The target was a lysozyme inhibitor LprI family protein from Herbaspirillum.

Target sequence: MKNSLVVLTALSIVSSLALAGNGYCDSRPSPREQQNCYQNAIESNVSLIKQNYQFLMASPKLTQQQKQQLQNDQAAWGNKVDSYCNGNLMCLYESTASRYMYLAGMASRK

Starting nanobody, numbered sequentially along its chain: QVQLVESGGGSVQAGGSLRLSCAASGVTSGINAMGWFRQAPGKQREFVAAIFIRSGTAYYADSVKGRFTITRDNAKNTMYLQMDSLKPEDTAVYYCNALVVLPGLRRVDYWGQGTQVTVSS

A model of the two together, with the target as the first chain:
Amino acid sequence: MKNSLVVLTALSIVSSLALAGNGYCDSRPSPREQQNCYQNAIESNVSLIKQNYQFLMASPKLTQQQKQQLQNDQAAWGNKVDSYCNGNLMCLYESTASRYMYLAGMASRK
Amino acid sequence: QVQLVESGGGSVQAGGSLRLSCAASGVTSGINAMGWFRQAPGKQREFVAAIFIRSGTAYYADSVKGRFTITRDNAKNTMYLQMDSLKPEDTAVYYCNALVVLPGLRRVDYWGQGTQVTVSS
């Protein structure tokens, strides 16, 4: 799937507005460090999205139809997030975090 | 650590409404997002909704958009899920979740014990 590469490419060129987040990245001492922190957080979210997606695609608990639906949904999400967020770091952070939550919840064995 | 306590589950007829609550306690300062998941018998756990604490932005699974609303009361450290136009396929155990982000961008998920929602036709 190409959605993770598009998200990473968009992140490499984005200059973002002042912080809207809460927690660790907001506590960095400068706007540049806060932007870098959010960029790193987005990359971490994308890595976890990829890991959970790969786990689900290899899972015997999903039918082939469910895997095809997930593959289509993953591609659609990747295209939608790039155009919706248009490089906004907070939008990208929250969208990738929510996508991670979505996939990780589905991958849960509990 | 974070403790999550769900309430508000129960039985309702199709077309009805329920409101779930999730109260967070303990070390809550690091909570980045709170959310709801559900699991029906024999099915995978699925994402329902999440709300981000700083922005107040909510995200929904496609299956519940327009019927469910997630909100948070900052003063009470409590998240709500208003569930309207309920269908039998919404029957599941609903779990509250909190995503905590720690130094080094490490993430920890905390889960409640779950609350049963049953929608009868």

All structures and changes in binding described here were predicted by computation, not measured.

## L99I in CDR3

With L99I in place, the starting design was predicted to remain by far the better binder. The nanobody's Leu99 had only grazed the target's Tyr100 and Met101, yet the isoleucine mutant could not be placed on the target reliably. Those light contacts did not explain so large a loss.

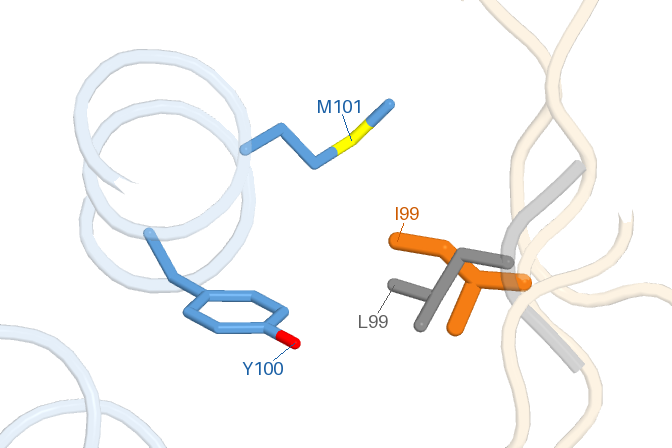
The L99I swap beside the target's Tyr100 and Met101, with the old side chain in gray, the new one in orange and target residues in blue. In every panel, a dashed line is a polar contact in that particular model; the discussion ignores those that don't recur across predictions.

## N32D in CDR1

Once N32D was introduced, the predicted interaction strengthened. The binder's Asn32 had rested against the target's Tyr93 and formed a hydrogen bond with it. Aspartate kept both contacts and also lay against the target's Asn22. It is nearly the same shape as asparagine, and its charged carboxylate may have been a better hydrogen-bond acceptor here. This mutant became the running best.

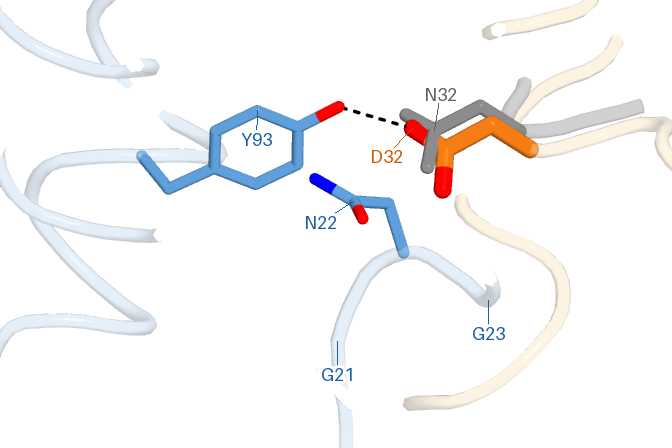
The N32D swap with the target's Gly21, Asn22, Gly23 and Tyr93.

## A50F in CDR2

The A50F mutant appeared in the model to bind less strongly than the running best. The binder's Ala50 had sat against the target's Met101, and phenylalanine reached Ser98 as well. Some contacts formed elsewhere, but the binder's Asp32, Phe37 and Tyr59 lost their packing against the target's Tyr93, Met101 and Glu94, respectively. The ring probably needed more room than this spot offered.

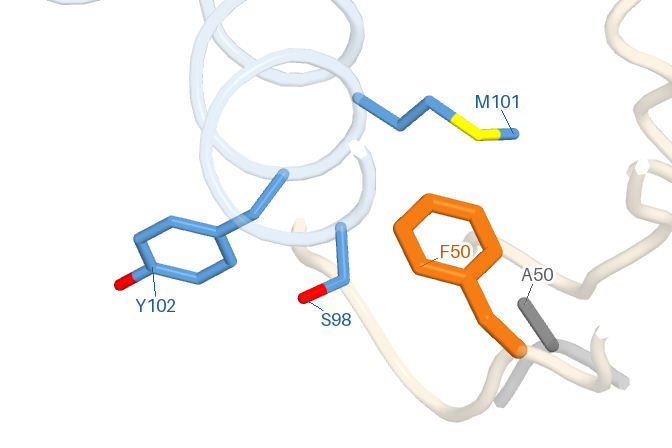
The A50F swap with the target's Ser98, Met101 and Tyr102.

## R107A in CDR3

Had R107A gone ahead, the running best would have been the better binder, according to the prediction. The binder's Arg107 had hydrogen-bonded to the target's Asn45 while lying along Leu48 and Tyr100. Alanine merely brushed Leu48. The site seemed to need both a long chain to cover those hydrophobic surfaces and a polar tip to meet the asparagine.

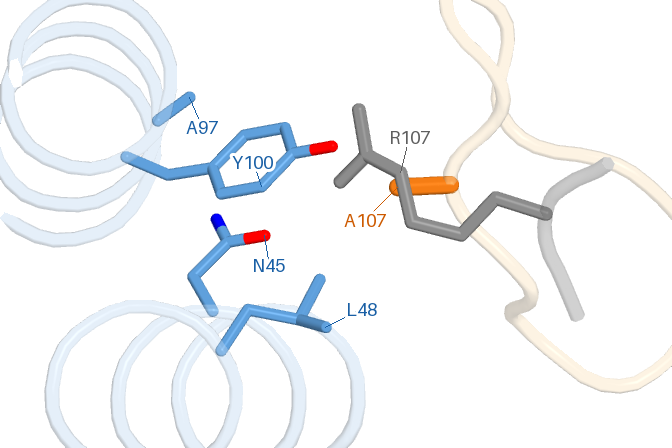
The R107A swap with the target's Asn45, Leu48, Ala97 and Tyr100.

## T57I in CDR2

Once T57I was introduced, the modelled interaction persisted essentially unaltered. Threonine and isoleucine alike made only glancing contact with the target's Glu94, so the added hydrophobic bulk apparently found little to cover. A new contact between the binder's Arg54 and the target's Leu19 brought no clear benefit, and the swap was not kept.

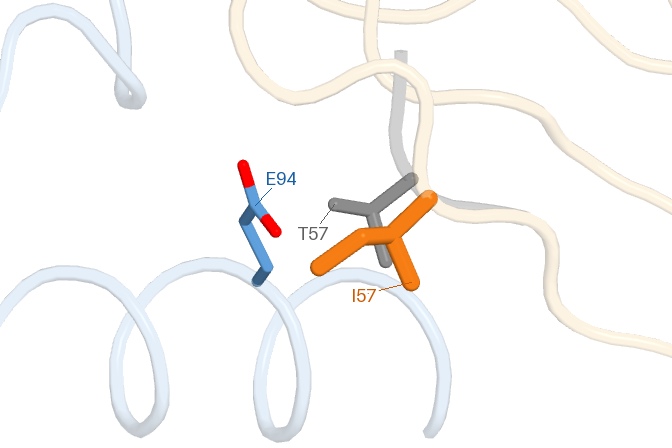
The T57I swap next to the target's Glu94.

## D32G in CDR1

The D32G mutant was predicted to bind far less strongly than the running best. Glycine gave up aspartate's hydrogen bond to the target's Tyr93 and its packing there and on Asn22, leaving no lasting contact. In CDR3, the binder's Pro103 and Leu105 also came away from the target's Tyr24 and Ala41. Asp32 may therefore have helped seat more than its own loop.

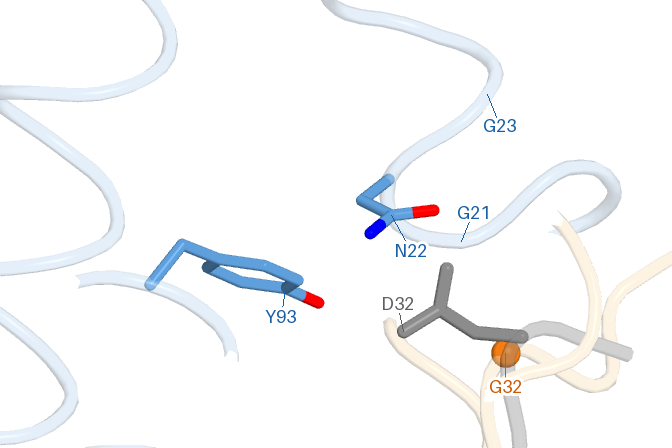
The D32G swap with the target's Gly21, Asn22, Gly23 and Tyr93.

## D32Y in CDR1

Adopting D32Y would have left the running best the better binder by a wide predicted margin. Aspartate had fitted against the target's Asn22 and Tyr93, whereas the tyrosine mutant yielded no trustworthy bound arrangement. The ring may simply have been too large. Together, the variants at this position suggested a need for a compact, hydrogen-bonding side chain.

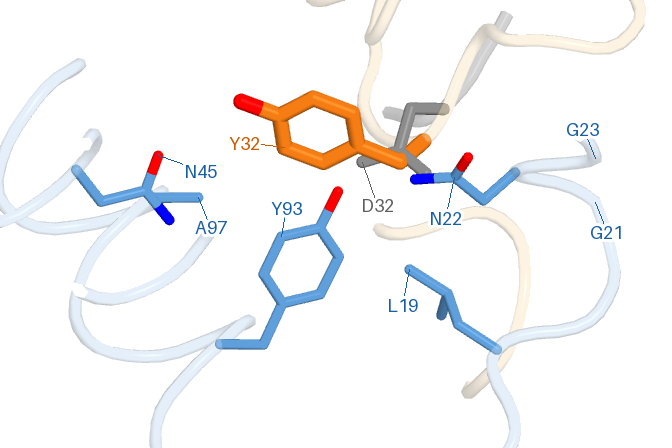
The D32Y swap among target residues including Leu19, Asn22, Asn45 and Tyr93.

## P103Y in CDR3

Once P103Y was introduced, the computed interaction weakened. The binder's Pro103 had nestled against the target's Tyr24, but tyrosine hardly reached that ring, and the nanobody shifted on the target. Proline restricts the backbone as well as offering a nonpolar face, so replacing it may have changed the loop shape that made the contact possible.

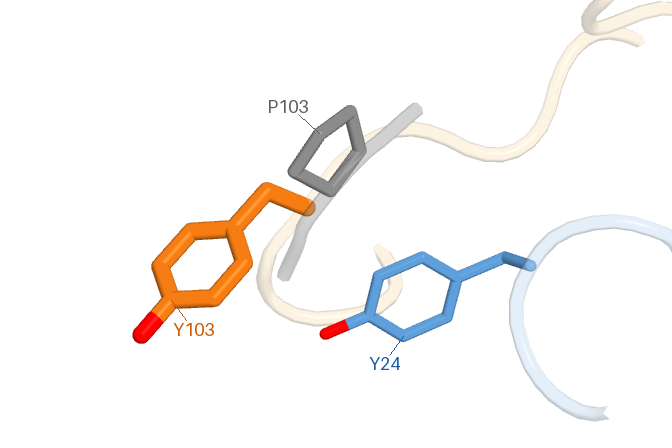
The P103Y swap next to the target's Tyr24.

## R107K in CDR3

It seemed from the prediction that the R107K mutant bound more strongly than the running best. Like arginine, lysine hydrogen-bonded to the target's Asn45 and lay along Leu48 and Tyr100, so these contacts alone did not explain the gain. Its slimmer tip may have let the surfaces settle together, since the binder's Gln44 and Leu99 gained packing on the target's Leu62 and Met101, although its Arg54 lost packing on Asp26. The new running best carried N32D+R107K.

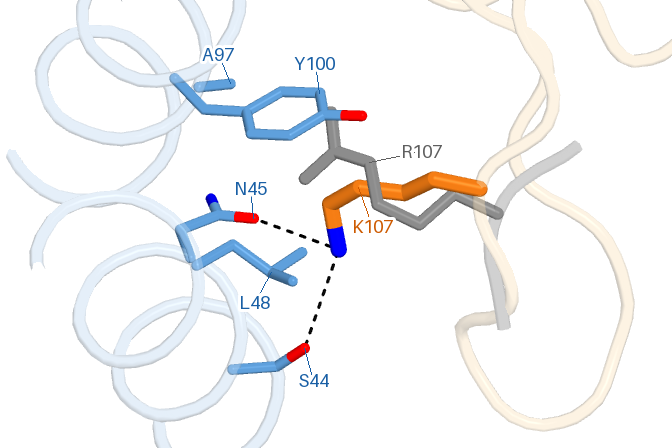
The R107K swap with the target's Ser44, Asn45, Leu48, Ala97 and Tyr100.

## L105D in CDR3

If L105D had gone ahead, the running best was expected to remain the stronger binder. The binder's Leu105 had spanned the target's Tyr24, Asn40 and Ala41, while aspartate touched only Asn40. A short, charged side chain was probably a poor match for this partly nonpolar patch, where it would have to shed water with little in return.

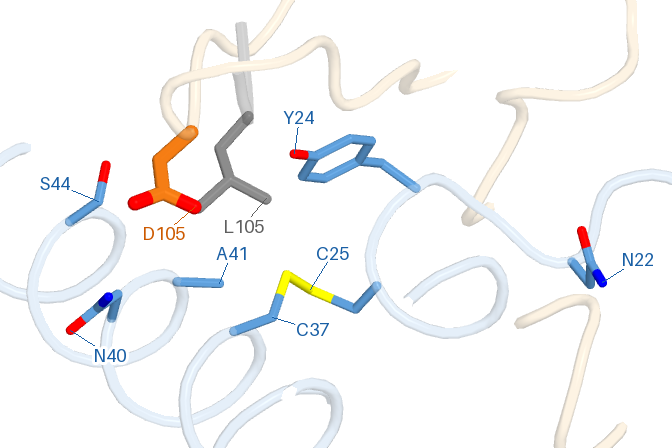
The L105D swap among target residues including Tyr24, Asn40, Ala41 and Ser44.

## D109L in CDR3

Once D109L was introduced, the modelled interaction grew stronger. The binder's Asp109 had hydrogen-bonded to the target's Tyr100, and leucine packed against that tyrosine instead. The binder's Leu99 joined it there, and Val101 met the target's Tyr24, though Asp32 lost touch with the target's Asn22 and Phe37 with Met101.

Covering the aromatic ring was apparently worth more than the hydrogen bond, for which water can compete. The running best now carried N32D+R107K+D109L.

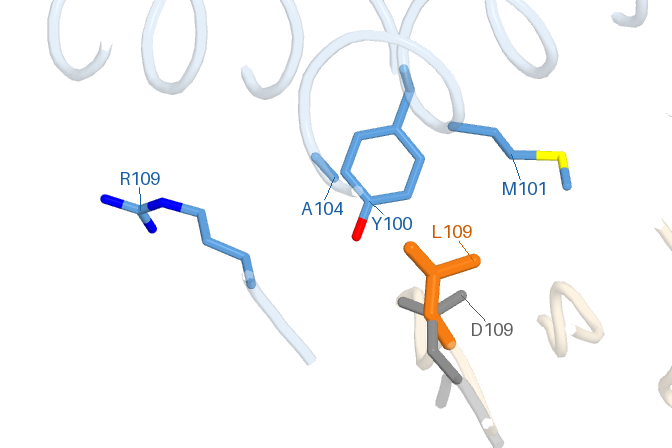
The binder's D109L swap with the target's Tyr100, Met101, Ala104 and Arg109.

## A33T in CDR1

The A33T mutant appeared to bind much less strongly than the running best in the model. Threonine touched the target's Met101 just as alanine had, but the binder's Ala50 lost that methionine, and its Val101 and Leu109 lost the target's Tyr24 and Tyr100. New framework contacts did not compensate. Even a small branched side chain may have been enough to wedge the surfaces apart.

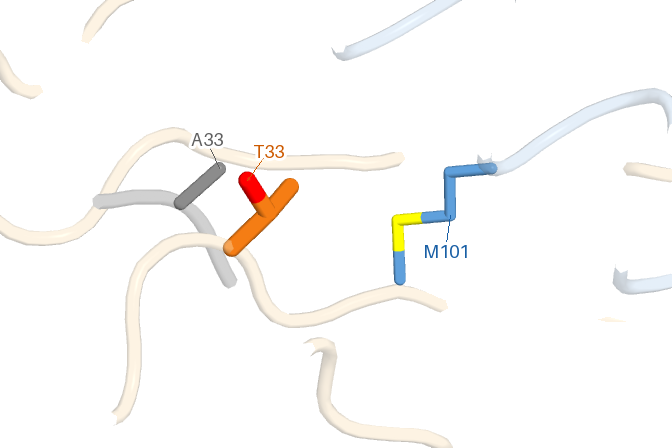
The A33T swap next to the target's Met101.

## L99W in CDR3

Taking up L99W would have left the running best far ahead in predicted binding. The binder's Leu99 by now packed against the target's Tyr100 and Met101, and tryptophan extended this to Asn45 and Ala97. However, the binder's Ala33 and Ala50 lost Met101, which its Phe37 and Leu109 touched instead, and Lys107 came off Tyr100. The large ring probably won its contacts by displacing well-fitted neighbors.

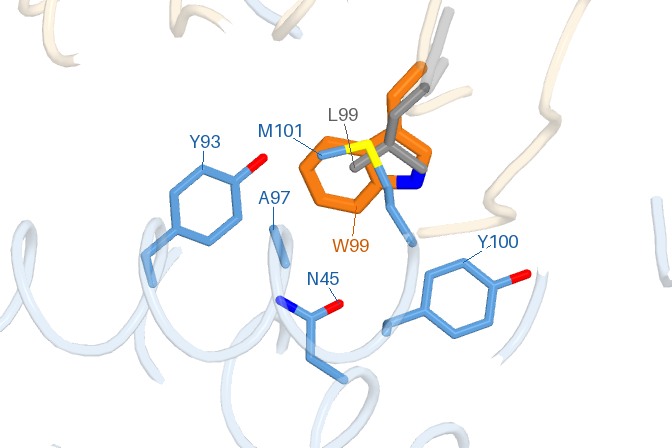
The L99W swap with the target's Asn45, Tyr93, Ala97, Tyr100 and Met101.

## L99I with N32D+R107K+D109L

Once L99I was introduced into this later background, the predicted interaction weakened sharply. Isoleucine still touched the target's Tyr100 and Met101, but the nanobody moved, and its Ala33 and Ala50 lost Met101 while Tyr59 lost the target's Ser98. Isoleucine is the same size as leucine but branches closer to the backbone. Read alongside the tryptophan result, this suggested that shape mattered here as well as hydrophobicity.

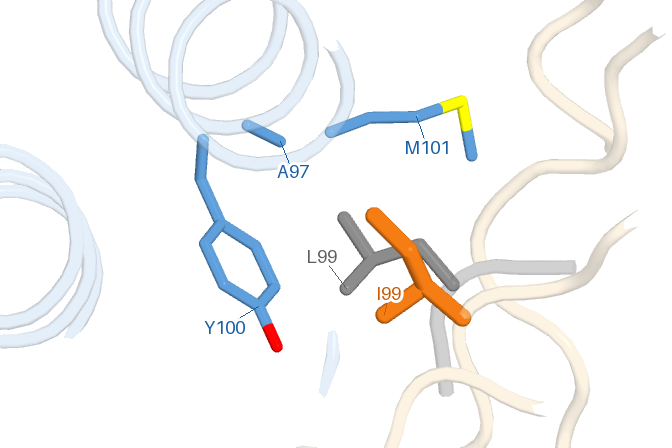
The L99I swap with the target's Ala97, Tyr100 and Met101.

## L105Q in CDR3

The L105Q mutant was computed to bind about as strongly as the running best, and it was not carried forward. Glutamine kept leucine's contact with the target's Ala41 but not those with Tyr24 and Asn40, and the binder's Val101 and Pro103 also left Tyr24. A new hydrogen bond from the backbone at this position to the target's Ser44 may have offset those losses. Being longer and uncharged, glutamine was perhaps easier to accommodate than aspartate.

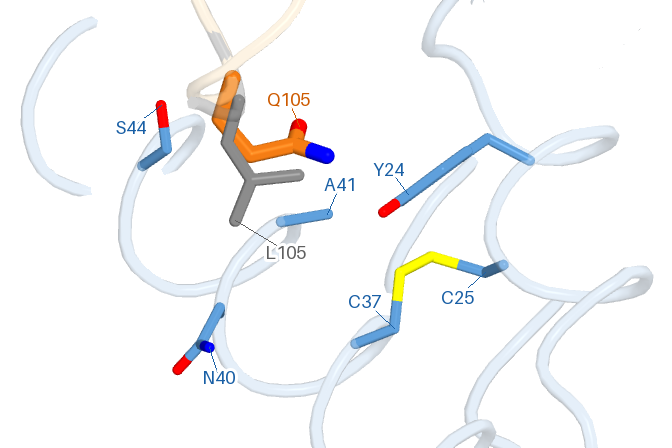
The L105Q swap among target residues including Tyr24, Asn40, Ala41 and Ser44.

## Y59L in CDR2

Had Y59L gone ahead, it would have roughly matched the running best in predicted binding. The binder's Tyr59 had lain against the target's Glu94 and Ser98, and leucine retained only Ser98. The binder's Ala50 also lost the target's Met101, but nearby Thr57 gained a hydrogen bond to Glu94, which may have evened the exchange. The aromatic ring seemed dispensable, though with no gain the swap was left out.

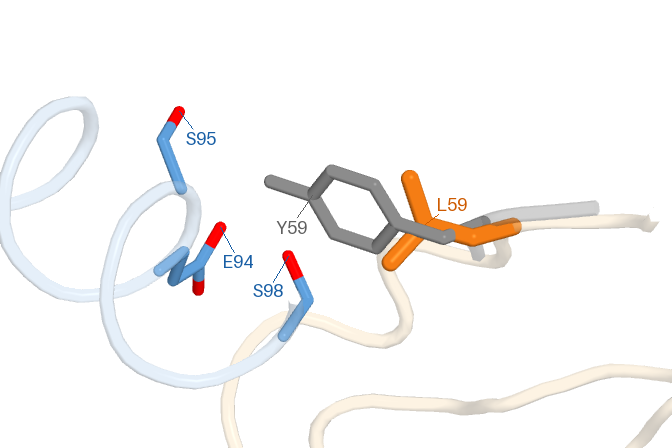
The Y59L swap with the target's Glu94, Ser95 and Ser98.

## The resulting design

The best design overall carried N32D+R107K+D109L. It was predicted to bind far better than the starting nanobody, and its interface was modelled with confidence.

Final sequence: QVQLVESGGGSVQAGGSLRLSCAASGVTSGIDAMGWFRQAPGKQREFVAAIFIRSGTAYYADSVKGRFTITRDNAKNTMYLQMDSLKPEDTAVYYCNALVVLPGLRKVLYWGQGTQVTVSS

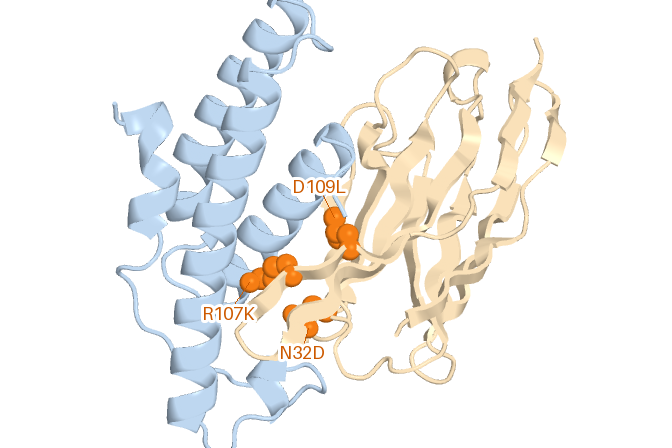
The whole final complex, with the target in pale blue, the binder in pale orange and the side chains that differ from the start as orange spheres.

## What this target wants from a binder

The predictions favored a close, largely nonpolar fit around the target's helical Tyr100 and Met101. On the binder, this meant small alanines at 33 and 50 against Met101, leucine at 99 against both residues, and leucine in place of aspartate at 109 against Tyr100.

They also favored well-placed polar groups. Binder position 32 did best with a compact acceptor, aspartate, for the target's Tyr93. Position 107 called for a long side chain with a hydrogen-bond donor at its tip, preferably lysine, to cover the target's Leu48 and Tyr100 and reach Ser44 and Asn45. Near the target's Tyr24, proline was preferred to tyrosine at binder position 103, while 105 accepted leucine or glutamine.

In the final model, the binder's Phe52, Arg54 and Ser55 added packing and polar bonds, including Arg54's salt bridge to the target's Asp26. Its framework residues Phe37, Gln44, Phe47 and Trp111 met the target between Tyr102 and Met106. None of these binder residues was varied, so their importance remained untested. Positions 57 and 59 each tolerated the aliphatic swap tried.

The predictions argued against extra bulk at binder positions 33, 50 and 99, branching near the backbone at 33 or 99, removing or greatly enlarging the side chain at 32, cutting 107 short, and placing aspartate at 105. Above all, they favored side chains that fitted without dislodging their neighbors.